The binder covers a patch of strands and adjoining loops on a GNAT family N-acetyltransferase from Bacillota, a surface offering exposed backbone, acidic side chains and some hydrophobic ones. The binder is a nanobody, numbered sequentially along its chain, as is the target. All structures and outcomes here come from computation, and none from experiment.

Target sequence: MITLKEITKDNFWDCIELTVSKDQEDFVTSNAISIAQSKVQPECIPLAIYHHDIMVGFVMYCLDVDDNEYWIYRFMIDEKYQNMGYGTQALEQVIERIKEDKTHHNIFVGAHRDGEVAINLYKNFGFEFNGQIFGHEHVMVLTY

Starting nanobody: EVQLVESGGGLVQAGGSLRLSCVASGISIENKIMAWYRQPPGNERDWVATIGKIKPWYADSVKGRFTVSRDNAKNTLYLQMNSLEPEDTATYYCWDNKEDIWGQGTLVTVSS

Predicted structure:
Amino acid sequence: MITLKEITKDNFWDCIELTVSKDQEDFVTSNAISIAQSKVQPECIPLAIYHHDIMVGFVMYCLDVDDNEYWIYRFMIDEKYQNMGYGTQALEQVIERIKEDKTHHNIFVGAHRDGEVAINLYKNFGFEFNGQIFGHEHVMVLTY
Amino acid sequence: EVQLVESGGGLVQAGGSLRLSCVASGISIENKIMAWYRQPPGNERDWVATIGKIKPWYADSVKGRFTVSRDNAKNTLYLQMNSLEPEDTATYYCWDNKEDIWGQGTLVTVSS
């Protein structure tokens, strides 16, 4: 039901127009910036999240070359499609893709202090805060 | 009641070493994510090191000089600090992720 698709010329504009509700003052990385980042960091894999033929969100994950760990750098569901279980289904699929690499055992994500919904979603998957802080983001880790 | 008690701080000359201890009570530290932080005088509390379920992680400023470890039998978390620099002067705190609790801190002063 949820599918993850590469970013192409045919879906790029839809992807960068996805929105969340009011964001915090810190730099909220837009999907356009994330896709541009993937151009210069090819280890970053940007994907559009579809429910059937409707794009509902965006995720970007990366095998980070600096620490050799997998990170989910960006994860959002458009505000129109929130609270329909799409975030849970998408995150499940991203985690399953990362776990195909049997040589790694951790997945990292940064969560904004004010992002209670995202934090609770990550906790439900077994992510735990590990104490690291990058700016306004607190790091969570899933160890499998 | 869960408590964390840090000890082992003190005055040391640059280039020296100290070992900090954090004794936990009310919880088992085995297979738990725990961390060390430090607060330099007049500054914000900074992350130093985390001991994870399978490996530790370190802040860049301490990597190669500090080692975090645990002794499950003593229910104690350690921070071995080597090649200390004046910039390492701070109050060091132990943190438990599960209960989100902190110890009282132990002061480390590194003189030049």

The patch includes the target's loop from Glu128 to Gln132, with Glu69, His105, Phe108, Val141 and Thr143 nearby. Each round applies one or more replacements to the parent sequence, the best design so far, and is judged against it.

## Round 1: positions 35, 57 and 97

With A35P, W57A and N97G, the modelled interface deteriorates sharply. In the parent, Ala35 grazes the target's Asn130, Trp57 rests against its Phe108 and Val141, and Asn97 hydrogen-bonds to its Phe129 backbone. The variant has no reliable pose, and the three replacements cannot be judged separately.

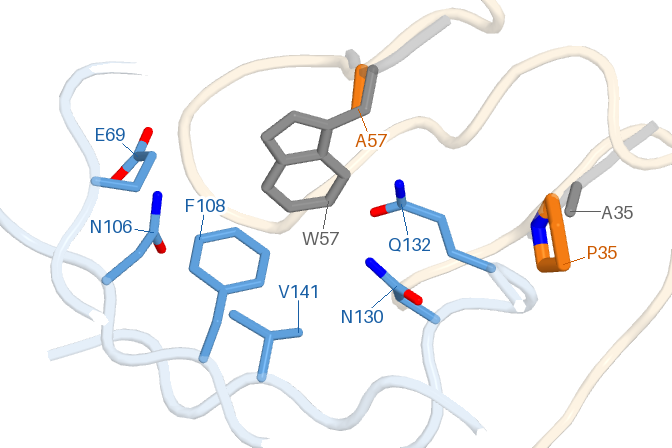
W57A and A35P near Phe108, Asn130 and Val141, with old side chains gray, new ones orange and target residues blue. Dashes in these pictures mark polar contacts in a single prediction; a bond that most other predictions lack is treated as absent in the text.

## Round 2: positions 29, 54 and 97

I29V, I54R and N97S together improve the modelled interface. Like the isoleucine before it, Arg54 in CDR2 lies against the target's His105 and Thr143, but it adds a hydrogen bond to the Tyr144 backbone. Ser97 in CDR3 preserves the bond to the target's Phe129, while position 29 makes no lasting contact in either form. Arginine's long stem and polar tip offer a plausible explanation, though no replacement is tested alone. All three enter the parent sequence.

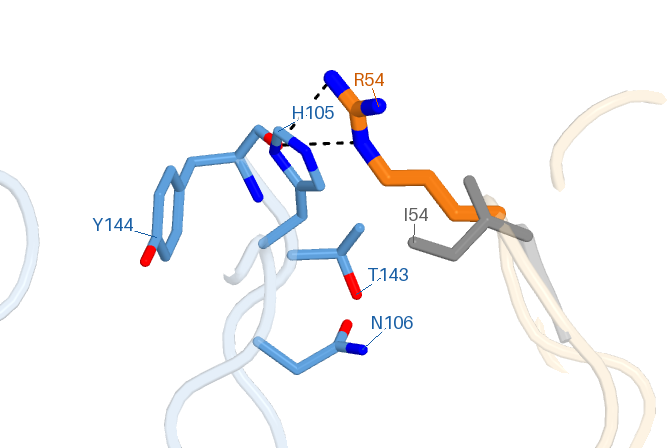
I54R beside the target's His105, Thr143 and Tyr144.

## Round 3: positions 33, 50 and 53

After I33L, T50R and K53L, the modelled interface deteriorates severely. The parent's Ile33 contacts the target's Glu128 and Asn130, Thr50 hydrogen-bonds to the Asn130 backbone, and Lys53 forms a salt bridge with Glu128. No dependable pose remains, and lost charge, added bulk or altered shape could each contribute.

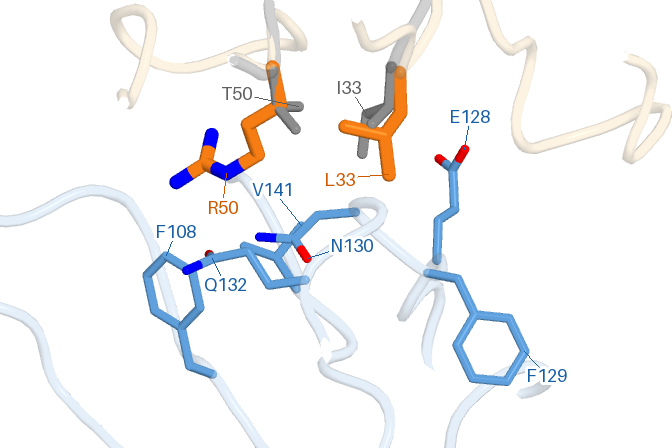
I33L and T50R laid onto the earlier pose, near the target's Glu128 and Asn130.

## Round 4: position 57

W57L alone makes the modelled interface deteriorate greatly, leaving the binder's placement uncertain. Leucine is still hydrophobic, but it probably cannot cover the target's Phe108 and Val141 as the broad, flat tryptophan ring in CDR2 does.

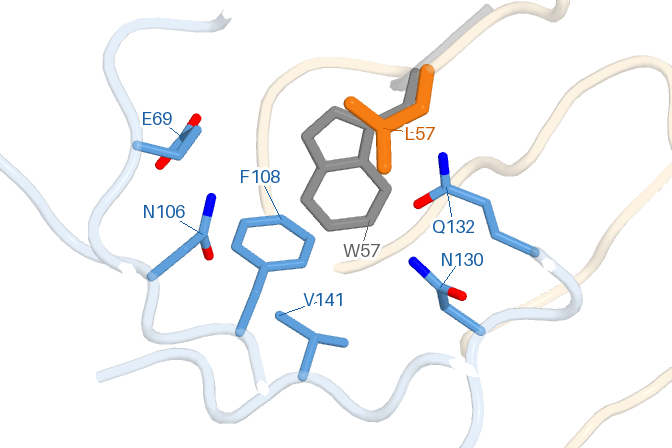
W57L beside the target's Phe108 and Val141.

## Round 5: position 53

The modelled interface deteriorates steeply with K53S, and no convincing pose emerges. Lys53 in CDR2 both pairs with the target's Glu128 and leans on its Thr143. Serine, short and uncharged, is unlikely to do either job.

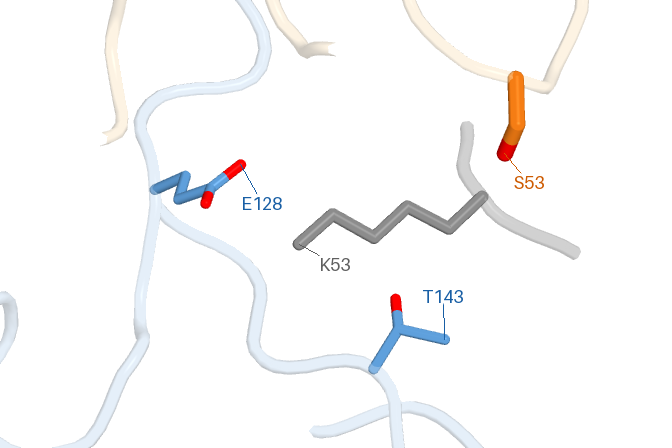
K53S with the target's Glu128 and Thr143.

## Round 6: positions 33, 53 and 55

Combining I33L, K53H and K55H causes the modelled interface to deteriorate heavily, with no settled pose. The parent's two lysines form salt bridges to the target's Glu128 and Glu69. Histidine is shorter and mostly neutral at physiological pH, so it is probably a poor substitute, although the change at Ile33 may also matter.

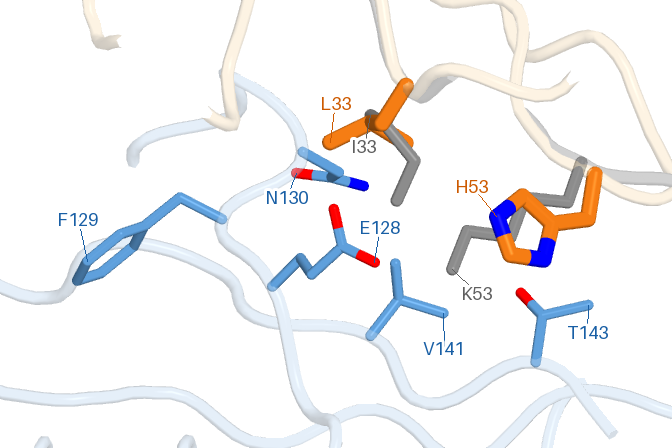
I33L and K53H laid onto the earlier pose, near the target's Glu128, Asn130 and Thr143.

## Round 7: position 28

S28T improves the modelled interface. Neither serine nor threonine at this CDR1 position stays in touch with the target, so the contacts do not explain the gain. Thr28 joins the parent sequence.

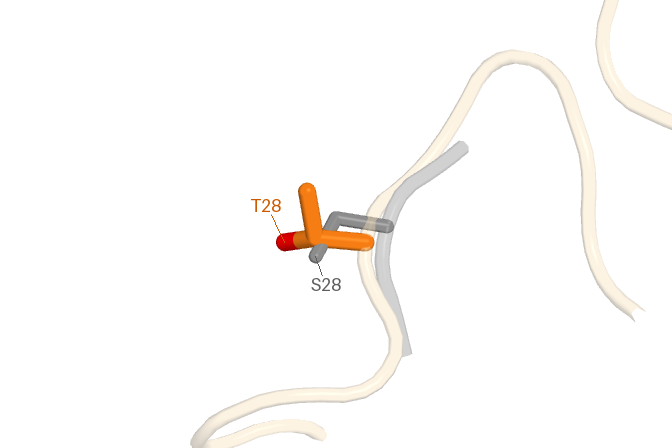
S28T, with no target residue close enough to be drawn.

## Round 8: position 98

With K98A, the modelled interface improves. Lys98 in CDR3 only brushes the target's Glu128, without a salt bridge, and alanine makes no persistent contact. Removing a long, flexible side chain that contributes little may help this loop settle. Ala98 is carried forward.

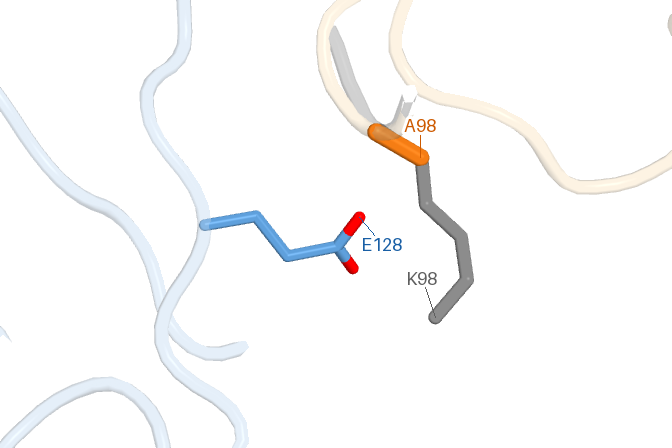
K98A near the target's Glu128.

## Round 9: position 97

S97R makes the modelled interface deteriorate drastically, and the binder can no longer be placed with confidence. Ser97 hydrogen-bonds to the backbone of the target's Phe129, a close approach that likely leaves too little room for arginine.

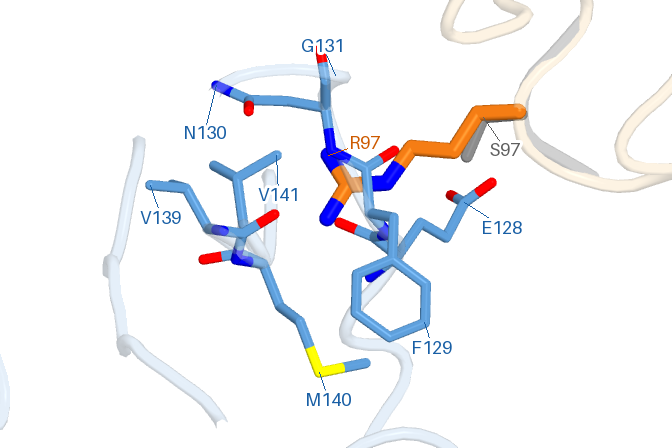
S97R laid onto the earlier pose, by the target's Glu128, Phe129 and Asn130.

## Round 10: positions 33, 97 and 98

Under I33V, S97T and A98P, the modelled interface deteriorates badly and lacks a trustworthy pose. Valine shortens the side chain touching the target's Glu128 and Asn130, threonine adds a branch beside its Phe129, and proline constrains the CDR3 backbone. Any of these could be responsible.

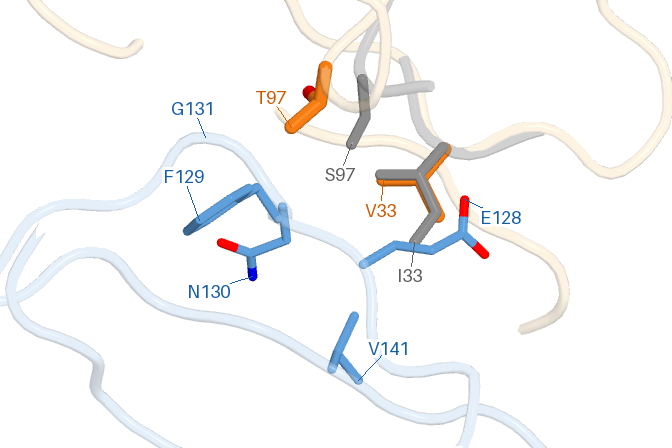
I33V and S97T laid onto the earlier pose, along the target's Glu128 to Gly131.

## Round 11: position 53

K53E brings a large deterioration of the modelled interface, with no credible pose. It puts a negative charge where lysine pairs with the target's Glu128. Repulsion may add to the damage, but since serine also fares poorly, losing lysine's charge and reach is probably enough.

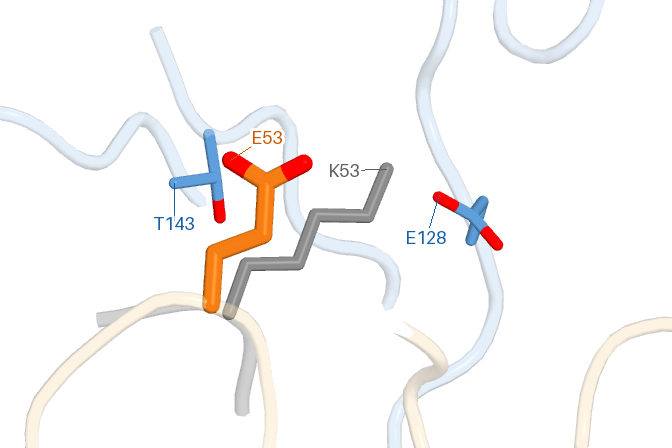
K53E laid onto the earlier pose, with the target's Glu128 and Thr143.

## Round 12: positions 33, 55 and 97

The modelled interface deteriorates markedly with I33L, K55P and S97D, and the pose is left unresolved. Proline cannot reproduce Lys55's salt bridge to the target's Glu69, aspartate brings negative charge near its Glu128, and leucine reshapes a packing side chain. Their individual effects remain unknown.

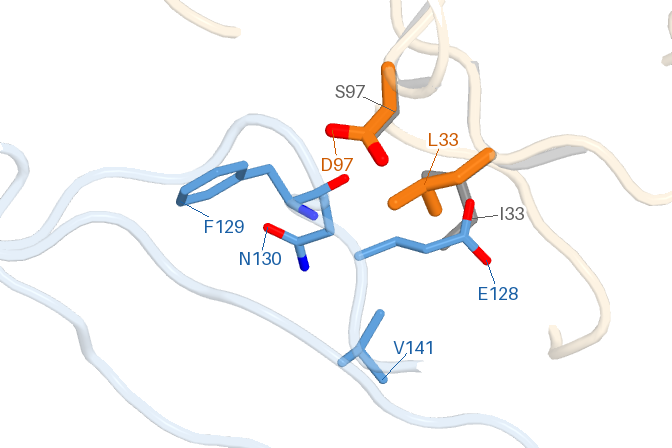
I33L and S97D laid onto the earlier pose, near the target's Glu128, Phe129 and Asn130.

## Round 13: position 50

With T50E, the modelled interface deteriorates sharply, yielding no firm pose. Thr50 in CDR2 nestles against the target's Asn130 and hydrogen-bonds to its backbone. Glutamate is longer, charged and lacks the hydroxyl, so it probably fits poorly in this close contact.

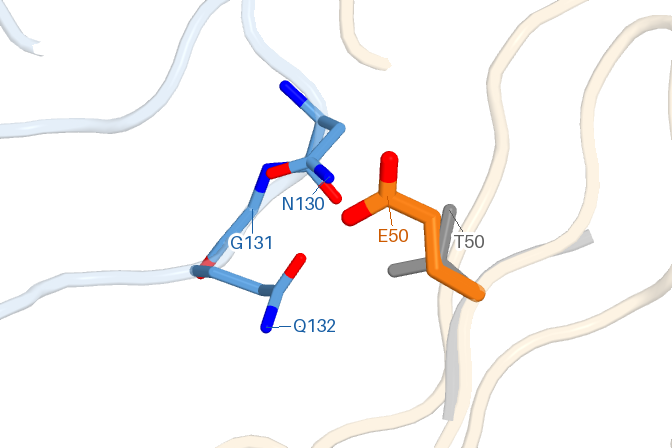
T50E laid onto the earlier pose, beside the target's Asn130, Gly131 and Gln132.

## Round 14: position 98

A98I makes the modelled interface deteriorate, though less than the other setbacks. Isoleucine presses against the target's Glu128, which alanine leaves alone. An extra contact need not help: a hydrophobic group here may crowd the carboxylate that pairs with the binder's Lys53.

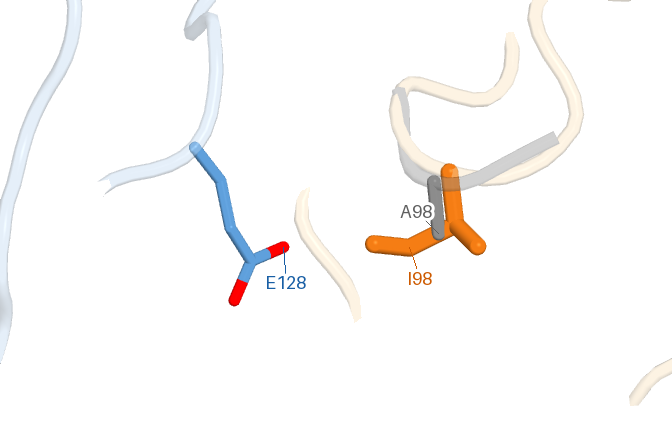
A98I next to the target's Glu128.

## Round 15: position 97

On its own, S97T makes the modelled interface deteriorate greatly. The hydrogen bond to the target's Phe129 backbone survives, but the binder's Trp95 loses its packing against Phe129 and Asn130. Since the larger asparagine coexists with that packing in the starting design, threonine's branching is a likelier cause than size alone.

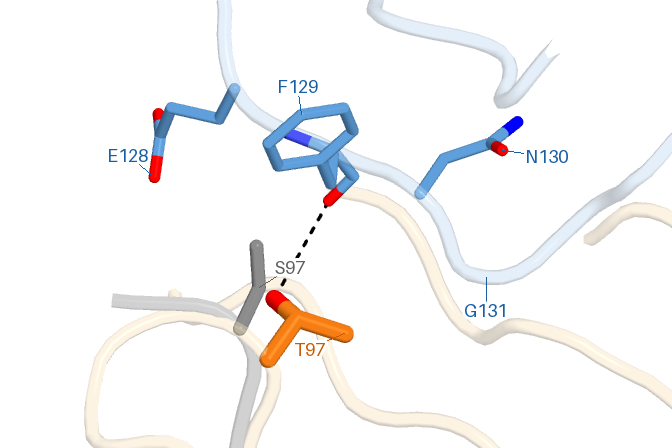
S97T beside the target's Glu128 to Gly131.

## What the predictions favor

The best design carries S28T, I29V, I54R, N97S and K98A. Its modelled interface is much better than the starting one, although the prediction is only moderately confident.

Final nanobody: EVQLVESGGGLVQAGGSLRLSCVASGITVENKIMAWYRQPPGNERDWVATIGKRKPWYADSVKGRFTVSRDNAKNTLYLQMNSLEPEDTATYYCWDSAEDIWGQGTLVTVSS

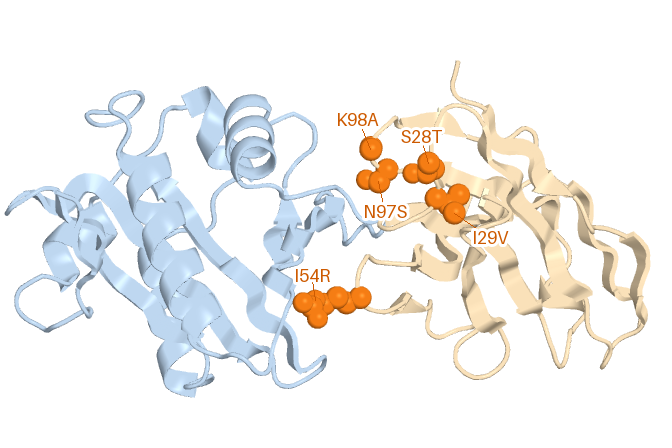
The final complex, with the target pale blue, the binder pale orange and side chains that differ from the start as orange spheres.

The predictions favor compact hydrogen-bonding side chains against the target's loop backbone, with the binder's Thr50 at Asn130 and Ser97 at Phe129. The binder's Ile33, Tyr37, Trp47 and Trp95 also line this loop, though none is tested alone. Across the rest of the patch, the models favor a broad aromatic ring at binder position 57, over Phe108 and Val141, and a long, positive side chain at 53, facing Glu128. The binder's Lys55, paired with Glu69, and Arg54, reaching the Tyr144 backbone, look useful, but the evidence comes only from combined replacements.

Binder position 98 does best when small. The changes to avoid are shrinking Trp57, removing or reversing the charge of Lys53, putting glutamate at 50, and placing a long or branched side chain such as arginine or threonine at 97.